Student: Which surface does this nanobody cover on its target, the head decoration protein from Pseudomonadota?

The target sequence is MPNVITESRRTAEFLISEANGHRSREEVTVTGGAYTPGTVLGRVTTSGKHTIHDPTAEDGSETAVAVLHAVVDASDGDRRATIIARDAEVNGLALSWFDGATDPQKAAGVADLAAVGIIVR

The starting binder is DVQLVESGGGLVQAGGSLRVSCAASGRTDSIYSMGWFRQAPGKEREFVAAILLGYDITYYADSVKGRFTISRDSAKNTVYLQMNSLKPEDTAVYYCAAGRENYIRRDRWREQINYWGQGTQVTVSS

Predicted starting complex, target first:
């Protein structure tokens, strides 16, 4: 019987292209939950930590700045993780947005990502 | 849509163990997290445990850490909660819950729940 509940996303499954030498990637501190490849991230201004991009936040994470490269479990403490931070093309169908984000909010997030050089296709 | 059916509840003596199960049916390819809440009479429904399917990342309420284990059967649409070292204060109706988002926010998974089961009674006698 096939497993129909969920198949895991692979590391960088969303990634179409990136700059040579992995210059698109950064190592950052992720906080606030367990996140999967393709999660759109924001940055908390006061701490510099990354968390899920929540378009209703007031802490800086309401601006999309990156896409998570591989699964990270920061649900019980902060973790170091790789993000795609610039100069990349990503598959829009493979991105994960904040629960309940509206189409205008997703469009704003896509524009935010474009501003840092991440093109959603 | 998605239906969640719990089973395995019952009466057990303090210090004992019990395993509850939650079978998911319907559009199960749309759920990415499953887990358990519980509600004692006169109290609010409280978080117990969650699992991010596909990655088997687990999260527990402090009150059950080290005593309860959430797991899944990868060949079935079923999630289990193994409850060891049970105490009378674990007495509650245990509800299966599921979410459609492929992430779990720390301390905020309740806000991500899209589907609830009907509950199964667990009673721990002293």
């Amino acid at each position: 019987m096939p497993n129909v509940i969920t198949e895991s996303r692979r590391t960088a499954e969303f990634l179409i292209s990136e700059a040579n030498g992995h210059r698109s990637r950064e190592e950052v501190t992720v906080t606030g939950g367990a996140y999967t490849p393709g999660t759109v991230l924001g940055r908390v201004t006061t701490s510099g930590k990354h968390t899920i991009h929540d378009p209703t936040a007031e802490d800086g994470s309401e601006t999309a700045v990156a896409v998570l490269h591989a699964v990270v479990d920061a649900s019980d403490g902060d973790r170091r993780a790789t993000i795609i931070a610039r100069d990349a093309e990503v598959n829009g169908l493979a991105l994960s947005w904040f629960d309940g984000a509206t189409d205008p909010q997703k469009a704003a997030g896509v524009a935010d990502l474009a501003a840092v050089g991440i093109i959603v296709r | 849509d998605v239906q969640l059916v719990e089973s395995g509840g019952g009466l057990v003596q303090a210090g004992g163990s019990l395993r509850v199960s939650c079978a998911a049916s319907g559009r199960t390819d749309s759920i990415y997290s499953m887990g358990w809440f519980r509600q004692a009479p006169g109290k609010e429904r409280e978080f117990v445990a969650a699992i991010l399917l596909g990655y088997d990342i687990t999260y527990y309420a402090d009150s059950v850490k080290g005593r309860f284990t959430i797991s899944r059967d990868s060949a079935k649409n079923t999630v289990y909660l193994q409850m060891n070292s049970l105490k009378p204060e674990d007495t509650a109706v245990y509800y299966c819950a599921a979410g459609r988002e492929n992430y779990i926010r720390r301390d905020r998974w309740r806000e991500q729940i899209n589907y609830w089961g009907q509950g199964t009674q667990v009673t721990v006698s002293s």

Tutor: Mostly loops: the target's N-terminal stretch, Gly32 to Pro37, Val71 to Gly77, and Ser96 to Asp99. All structures and binding outcomes here are computed, not measured. Numbering is sequential along each chain, with no antibody scheme.

Student: What are the binder changes T28F, E101K and Y103I likely to do to binding?

Tutor: Likely diminish it greatly. Originally, Thr28 in CDR1 hydrogen-bonds to the backbone of target Val4. In CDR3, Glu101 lies against target Asp99, while Tyr103 rests on target Tyr35 and Ile52 and bonds to Asp99's backbone. This candidate cannot be placed reliably, so its contacts are unknown and no single change takes the blame.

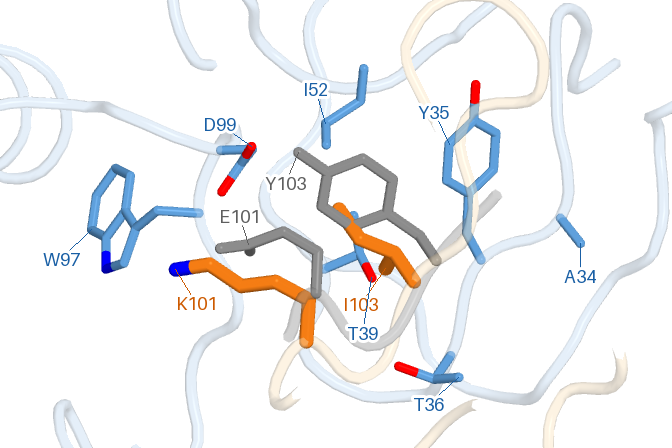
Binder changes Y103I and E101K, with old side chains gray, new ones orange, and target residues including Tyr35, Ile52 and Asp99 blue. Here and below, any dashes link polar atoms that lie close in one sampled model; the discussion ignores those that don't recur across predictions.

Student: I'm curious whether G54Q leaves the target bound more firmly than the starting design does.

Tutor: No, far less firmly in the prediction. Gly54 in CDR2 only grazes target Thr6 and Ser8, and with glutamine no dependable arrangement emerges. Perhaps a side chain lacks room, or the loop needs glycine's backbone freedom.

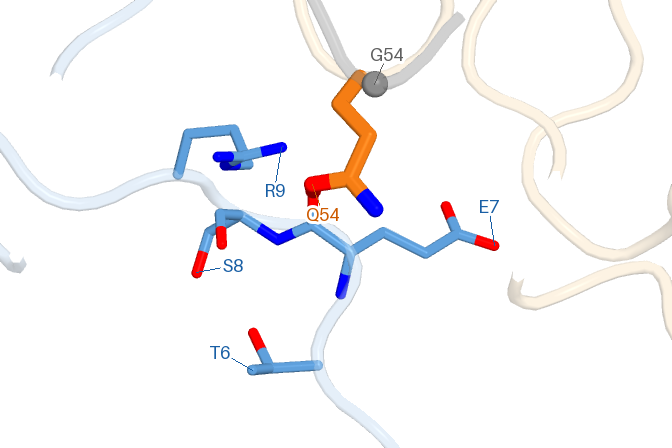
Binder change G54Q beside target Thr6, Glu7, Ser8 and Arg9.

Student: Is Y55A expected to increase affinity?

Tutor: No, a decrease is expected. Tyr55 in CDR2 spreads across target Ser8, Arg9, Thr36, Pro37 and Val71, and hydrogen-bonds to Arg9's backbone. Alanine reaches only Val71. Binder Leu52 and Asn102 pick up some packing, apparently too little to replace a ring bridging three target segments.

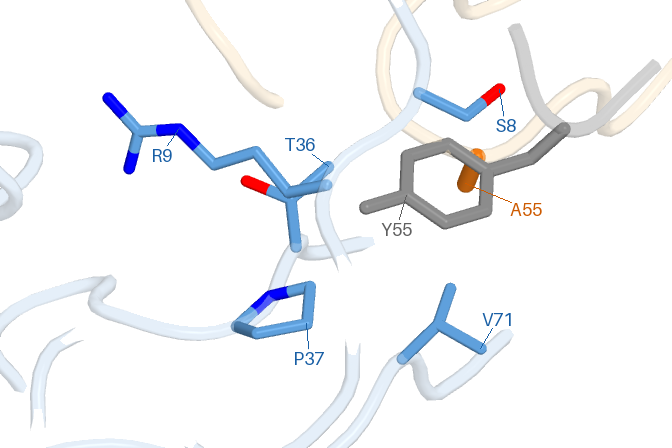
Binder change Y55A among target Ser8, Arg9, Thr36, Pro37 and Val71.

Student: Does the R106T candidate bind the target more tightly than the starting design?

Tutor: Yes, it is modelled as tighter, and becomes the current lead. In CDR3, threonine keeps arginine's backbone pairing with target Gly32 and trades a hydrogen bond to target Thr31 for bonds to the backbones of Gly33 and Ser75. A short hydroxyl side chain may suit these exposed loop backbones.

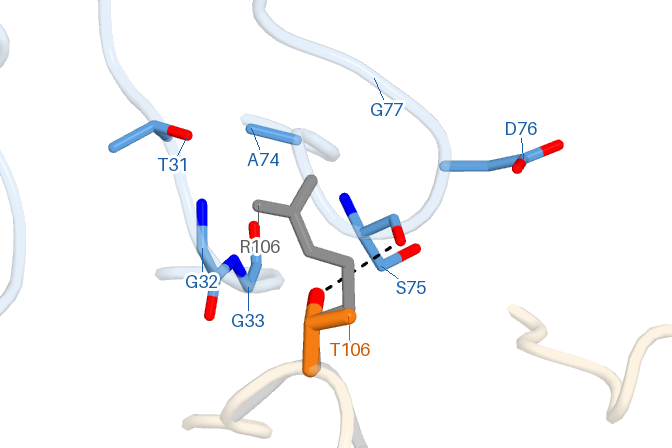
Binder change R106T near target Thr31, Gly32, Gly33 and Ser75.

Student: What do S33T, E101A and T106R do to affinity?

Tutor: They raise predicted affinity, so this becomes the current lead, with Arg106 restored. Binder Ala101 still touches target Asp99, without setting one negative charge beside another. Binder Tyr103 and Arg105 gain packing on target Phe98, though binder Lys65 loses its salt bridge to target Asp76. Binder position 33 has no lasting contact either way, and 106 gives up threonine's extra bonds. Relief of repulsion is plausible, but E101A is not isolated.

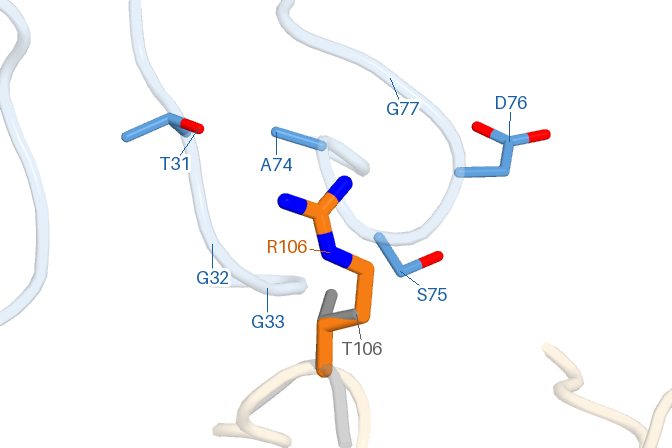
Binder change T106R near target Thr31, Gly32, Gly33 and Ser75.

Student: What are N102E and D107G likely to do to binding?

Tutor: Likely diminish it. Binder Asn102 bonds to target Thr36 through both backbone and side chain. Glutamate keeps the backbone bond, bonds to target Ser96 and forms a salt bridge with target Arg9, while binder Arg105 leaves target Phe98. Binder position 107 makes no consistent contact, but glycine might loosen CDR3. Either change could be responsible.

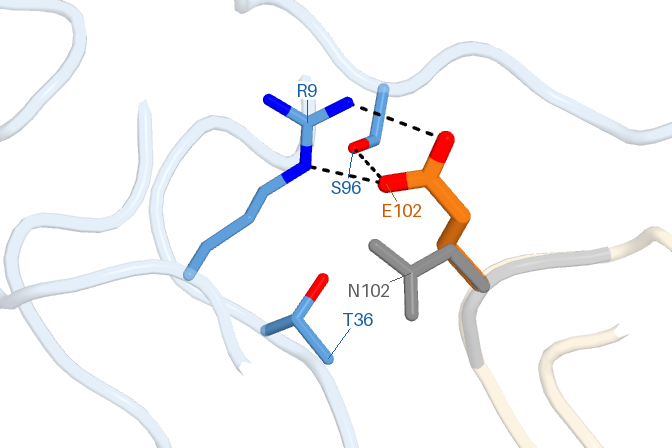
Binder change N102E with target Arg9, Thr36 and Ser96.

Student: I wonder whether Y32K, A101S and Y103A hold the target more firmly than the current lead does.

Tutor: No, much less firmly, by prediction. In the lead, binder Tyr32 touches target Thr6, Ala101 touches target Asp99, and Tyr103 nestles against target Tyr35, Ile52 and Phe98. Losing that last ring is a reasonable suspect, but there is no trustworthy structure of this candidate to check.

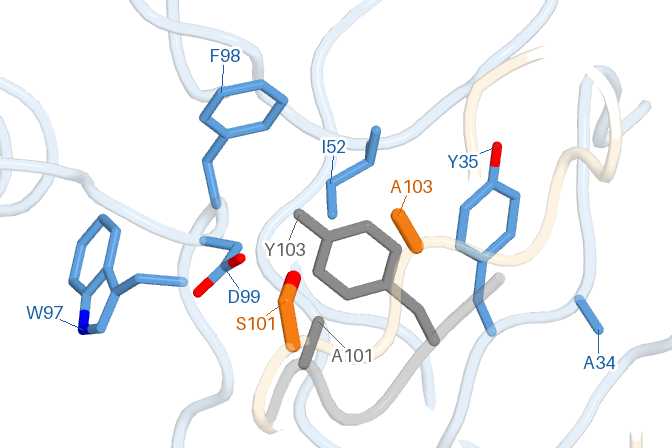
Binder changes Y103A and A101S, laid onto the earlier design's pose, near target Tyr35, Ile52, Phe98 and Asp99.

Student: Are Y32Q and Y59L expected to increase affinity?

Tutor: Yes, an increase is expected, and both carry into the current lead. Binder Gln32 merely brushes target Thr6, where tyrosine packed. Leu59 in CDR2 keeps tyrosine's contact with target Ser75 but drops Ala34. Meanwhile binder Lys65 regains its salt bridge with target Asp76, and Asn102 bonds to target Ser96. Smaller side chains may let their neighbours settle better, though neither change can be credited alone.

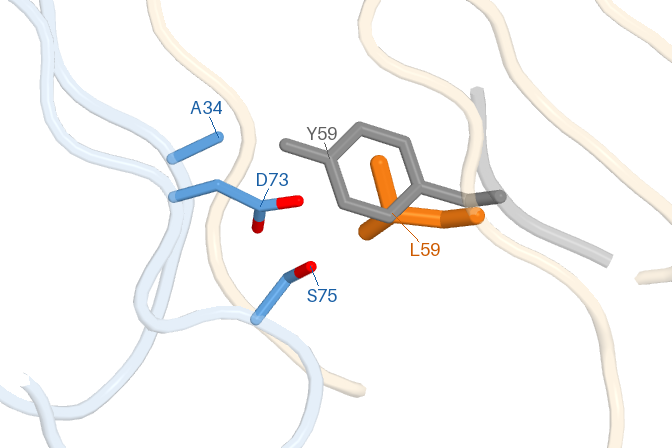
Binder change Y59L beside target Ala34, Asp73 and Ser75.

Student: Does the N102S candidate bind more tightly than the current lead?

Tutor: No, computed binding is essentially unchanged, so binder Asn102 stays. Serine keeps the backbone bond to target Thr36 and the bond to target Ser96. It loses the side-chain bond to Thr36, which therefore seems dispensable.

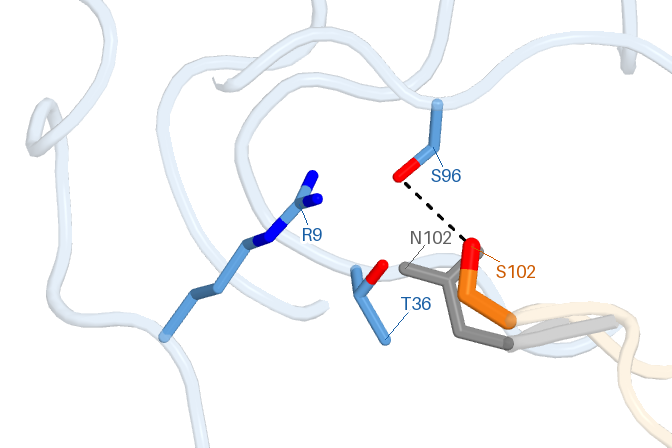
Binder change N102S with target Arg9, Thr36 and Ser96.

Student: What do G54S, Y55L and Y103G do to affinity?

Tutor: They sharply reduce predicted affinity. The binder loses the ring lying over target Pro37 and Val71, the ring against target Tyr35 and Ile52, and the glycine beside target Ser8. With no reliable placement for the candidate, their shares cannot be separated.

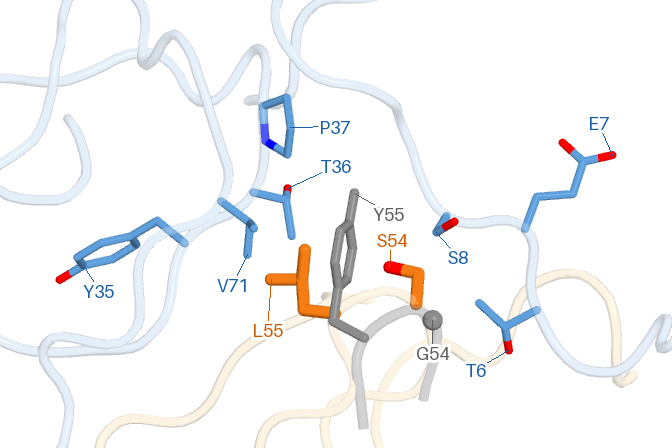
Binder changes Y55L and G54S, laid onto the earlier design's pose, near target Ser8, Thr36, Pro37 and Val71.

Student: What are T28D, G54L and Y103G likely to do to binding?

Tutor: Likely diminish it severely. Binder positions 28 and 54 lose their faint contacts, and Gly103 only skims target Ala34 and Tyr35. The binder shifts, and its Tyr55 stops packing on target Ser8 and Arg9. Removing one anchor while crowding another could explain this.

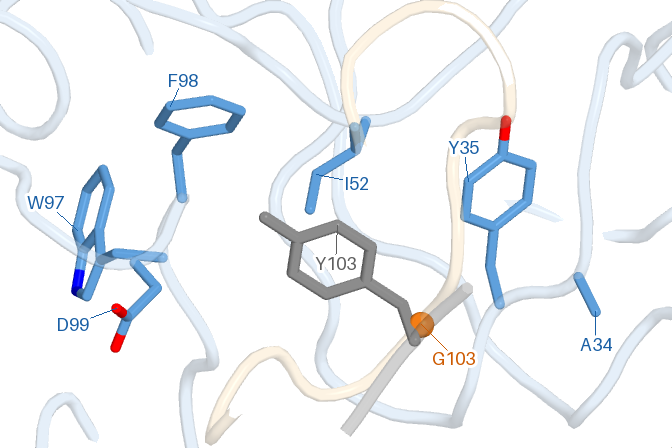
Binder change Y103G near target Ala34, Tyr35, Ile52 and Phe98.

Student: I'm curious whether I57E, A101P and R108G give a firmer hold than the current lead.

Tutor: No, a far weaker hold is predicted. Ile57 in CDR2 rests on target Asp73. Glutamate touches target Val71 but brings a negative charge close to that aspartate, and the binder shifts. Repulsion is one possible cause. Binder Pro101 still touches target Asp99 and position 108 has no regular contact before or after, yet proline and glycine could also reshape CDR3.

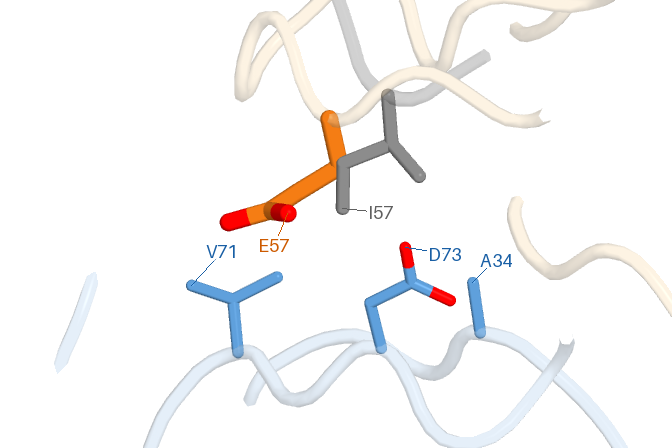
Binder change I57E beside target Ala34, Val71 and Asp73.

Student: Are Y55L and Y103H expected to increase affinity?

Tutor: No, a large decrease is expected. Binder Leu55 keeps target Thr36 and Val71 but loses Ser8, Arg9 and Pro37. Binder His103 retains tyrosine's packing partners but lacks its bond to the backbone of target Asp99. This suggests that partial imitations of tyrosine fall short at one or both sites.

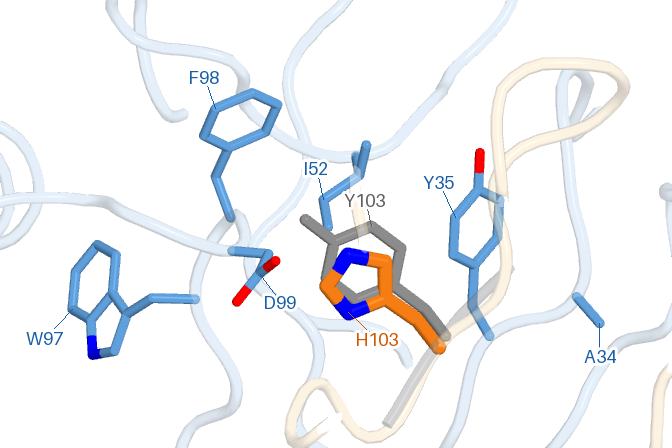
Binder change Y103H among target Tyr35, Ile52, Phe98 and Asp99.

Student: With Y103A alone, does the candidate bind more tightly than the current lead?

Tutor: No, modelled binding is far weaker. Alanine keeps only target Tyr35, losing Ile52, Phe98 and the Asp99 backbone bond. Binder Arg105 also loses its salt bridge to target Asp54, and a new one between binder Arg100 and target Asp99 does not compensate. This isolates Tyr103, which seems both to anchor CDR3 and to position its neighbours.

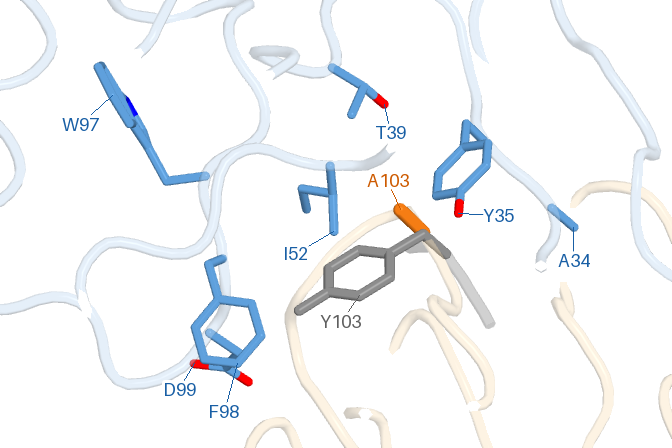
Binder change Y103A among target Tyr35, Ile52, Phe98 and Asp99.

Student: What does Q112K do to affinity?

Tutor: It reduces predicted affinity. Gln112 in CDR3 hardly reaches target Asp99, whereas lysine lies against target Phe98 and Asp99 and bonds to the latter's backbone. Binder Arg106 loses its contact with target Ser75, but the contacts do not clearly explain the decline.

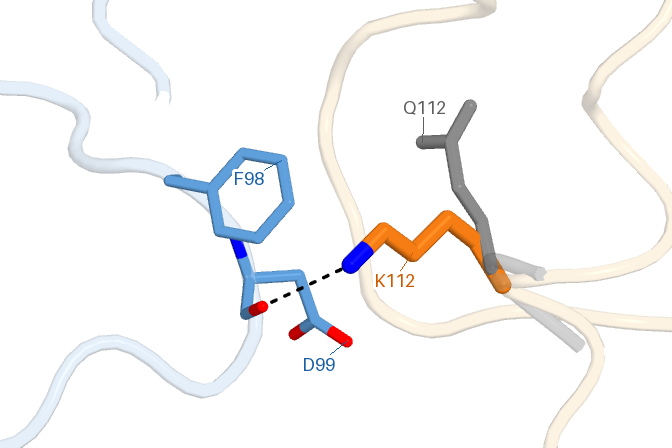
Binder change Q112K beside target Phe98 and Asp99.

Student: What are T28V and N102S likely to do to binding?

Tutor: Likely nothing appreciable, so neither is kept. Binder Val28 loses only threonine's glancing contact with target Ile5, and Ser102 again keeps bonds to target Thr36 and Ser96.

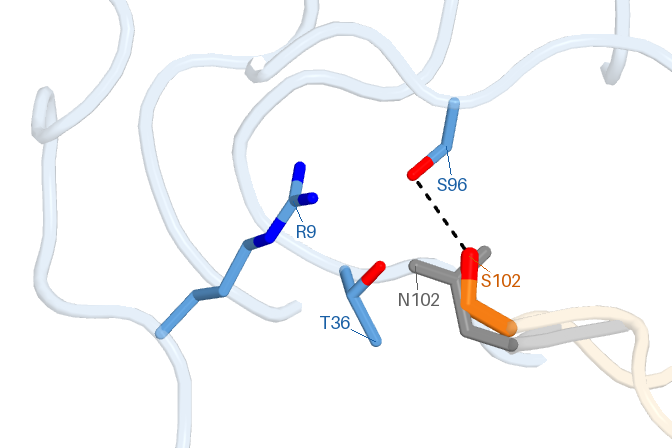
Binder change N102S near target Arg9, Thr36 and Ser96.

Student: Which design comes out best overall?

Tutor: The one carrying Y32Q, S33T, Y59L and E101A. It is predicted to bind far better than the start, with a confidently modelled interface.

Its sequence is DVQLVESGGGLVQAGGSLRVSCAASGRTDSIQTMGWFRQAPGKEREFVAAILLGYDITLYADSVKGRFTISRDSAKNTVYLQMNSLKPEDTAVYYCAAGRANYIRRDRWREQINYWGQGTQVTVSS

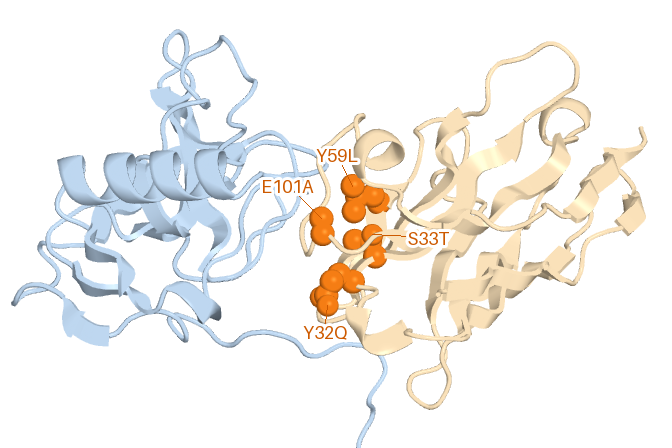
The whole final complex, with the target pale blue, the binder pale orange, and side chains that differ from the start as orange spheres.

Student: So what does this target want from a binder?

Tutor: The predictions favor two binder tyrosines, each combining broad packing with a hydrogen bond to target backbone: Tyr103 against target Tyr35, Ile52 and Phe98, and Tyr55 across target Ser8, Arg9, Thr36, Pro37 and Val71. They also favor keeping binder Gly54.

The backbone of binder positions 102, 104 and 106 bonds to target Thr36, Ala34 and Gly32, leaving some side-chain freedom: asparagine or serine at 102, threonine or arginine at 106. Binder Arg105 and Lys65 supply positive partners for target Asp54 and Asp76. Alanine at 101, leucine at 59 and glutamine at 32 are favored, though only as parts of combined changes.

The predictions argue against replacing either tyrosine, putting bulk at binder position 54 or lysine at 112, and, less certainly, placing acidic side chains beside target Asp73 or Asp99.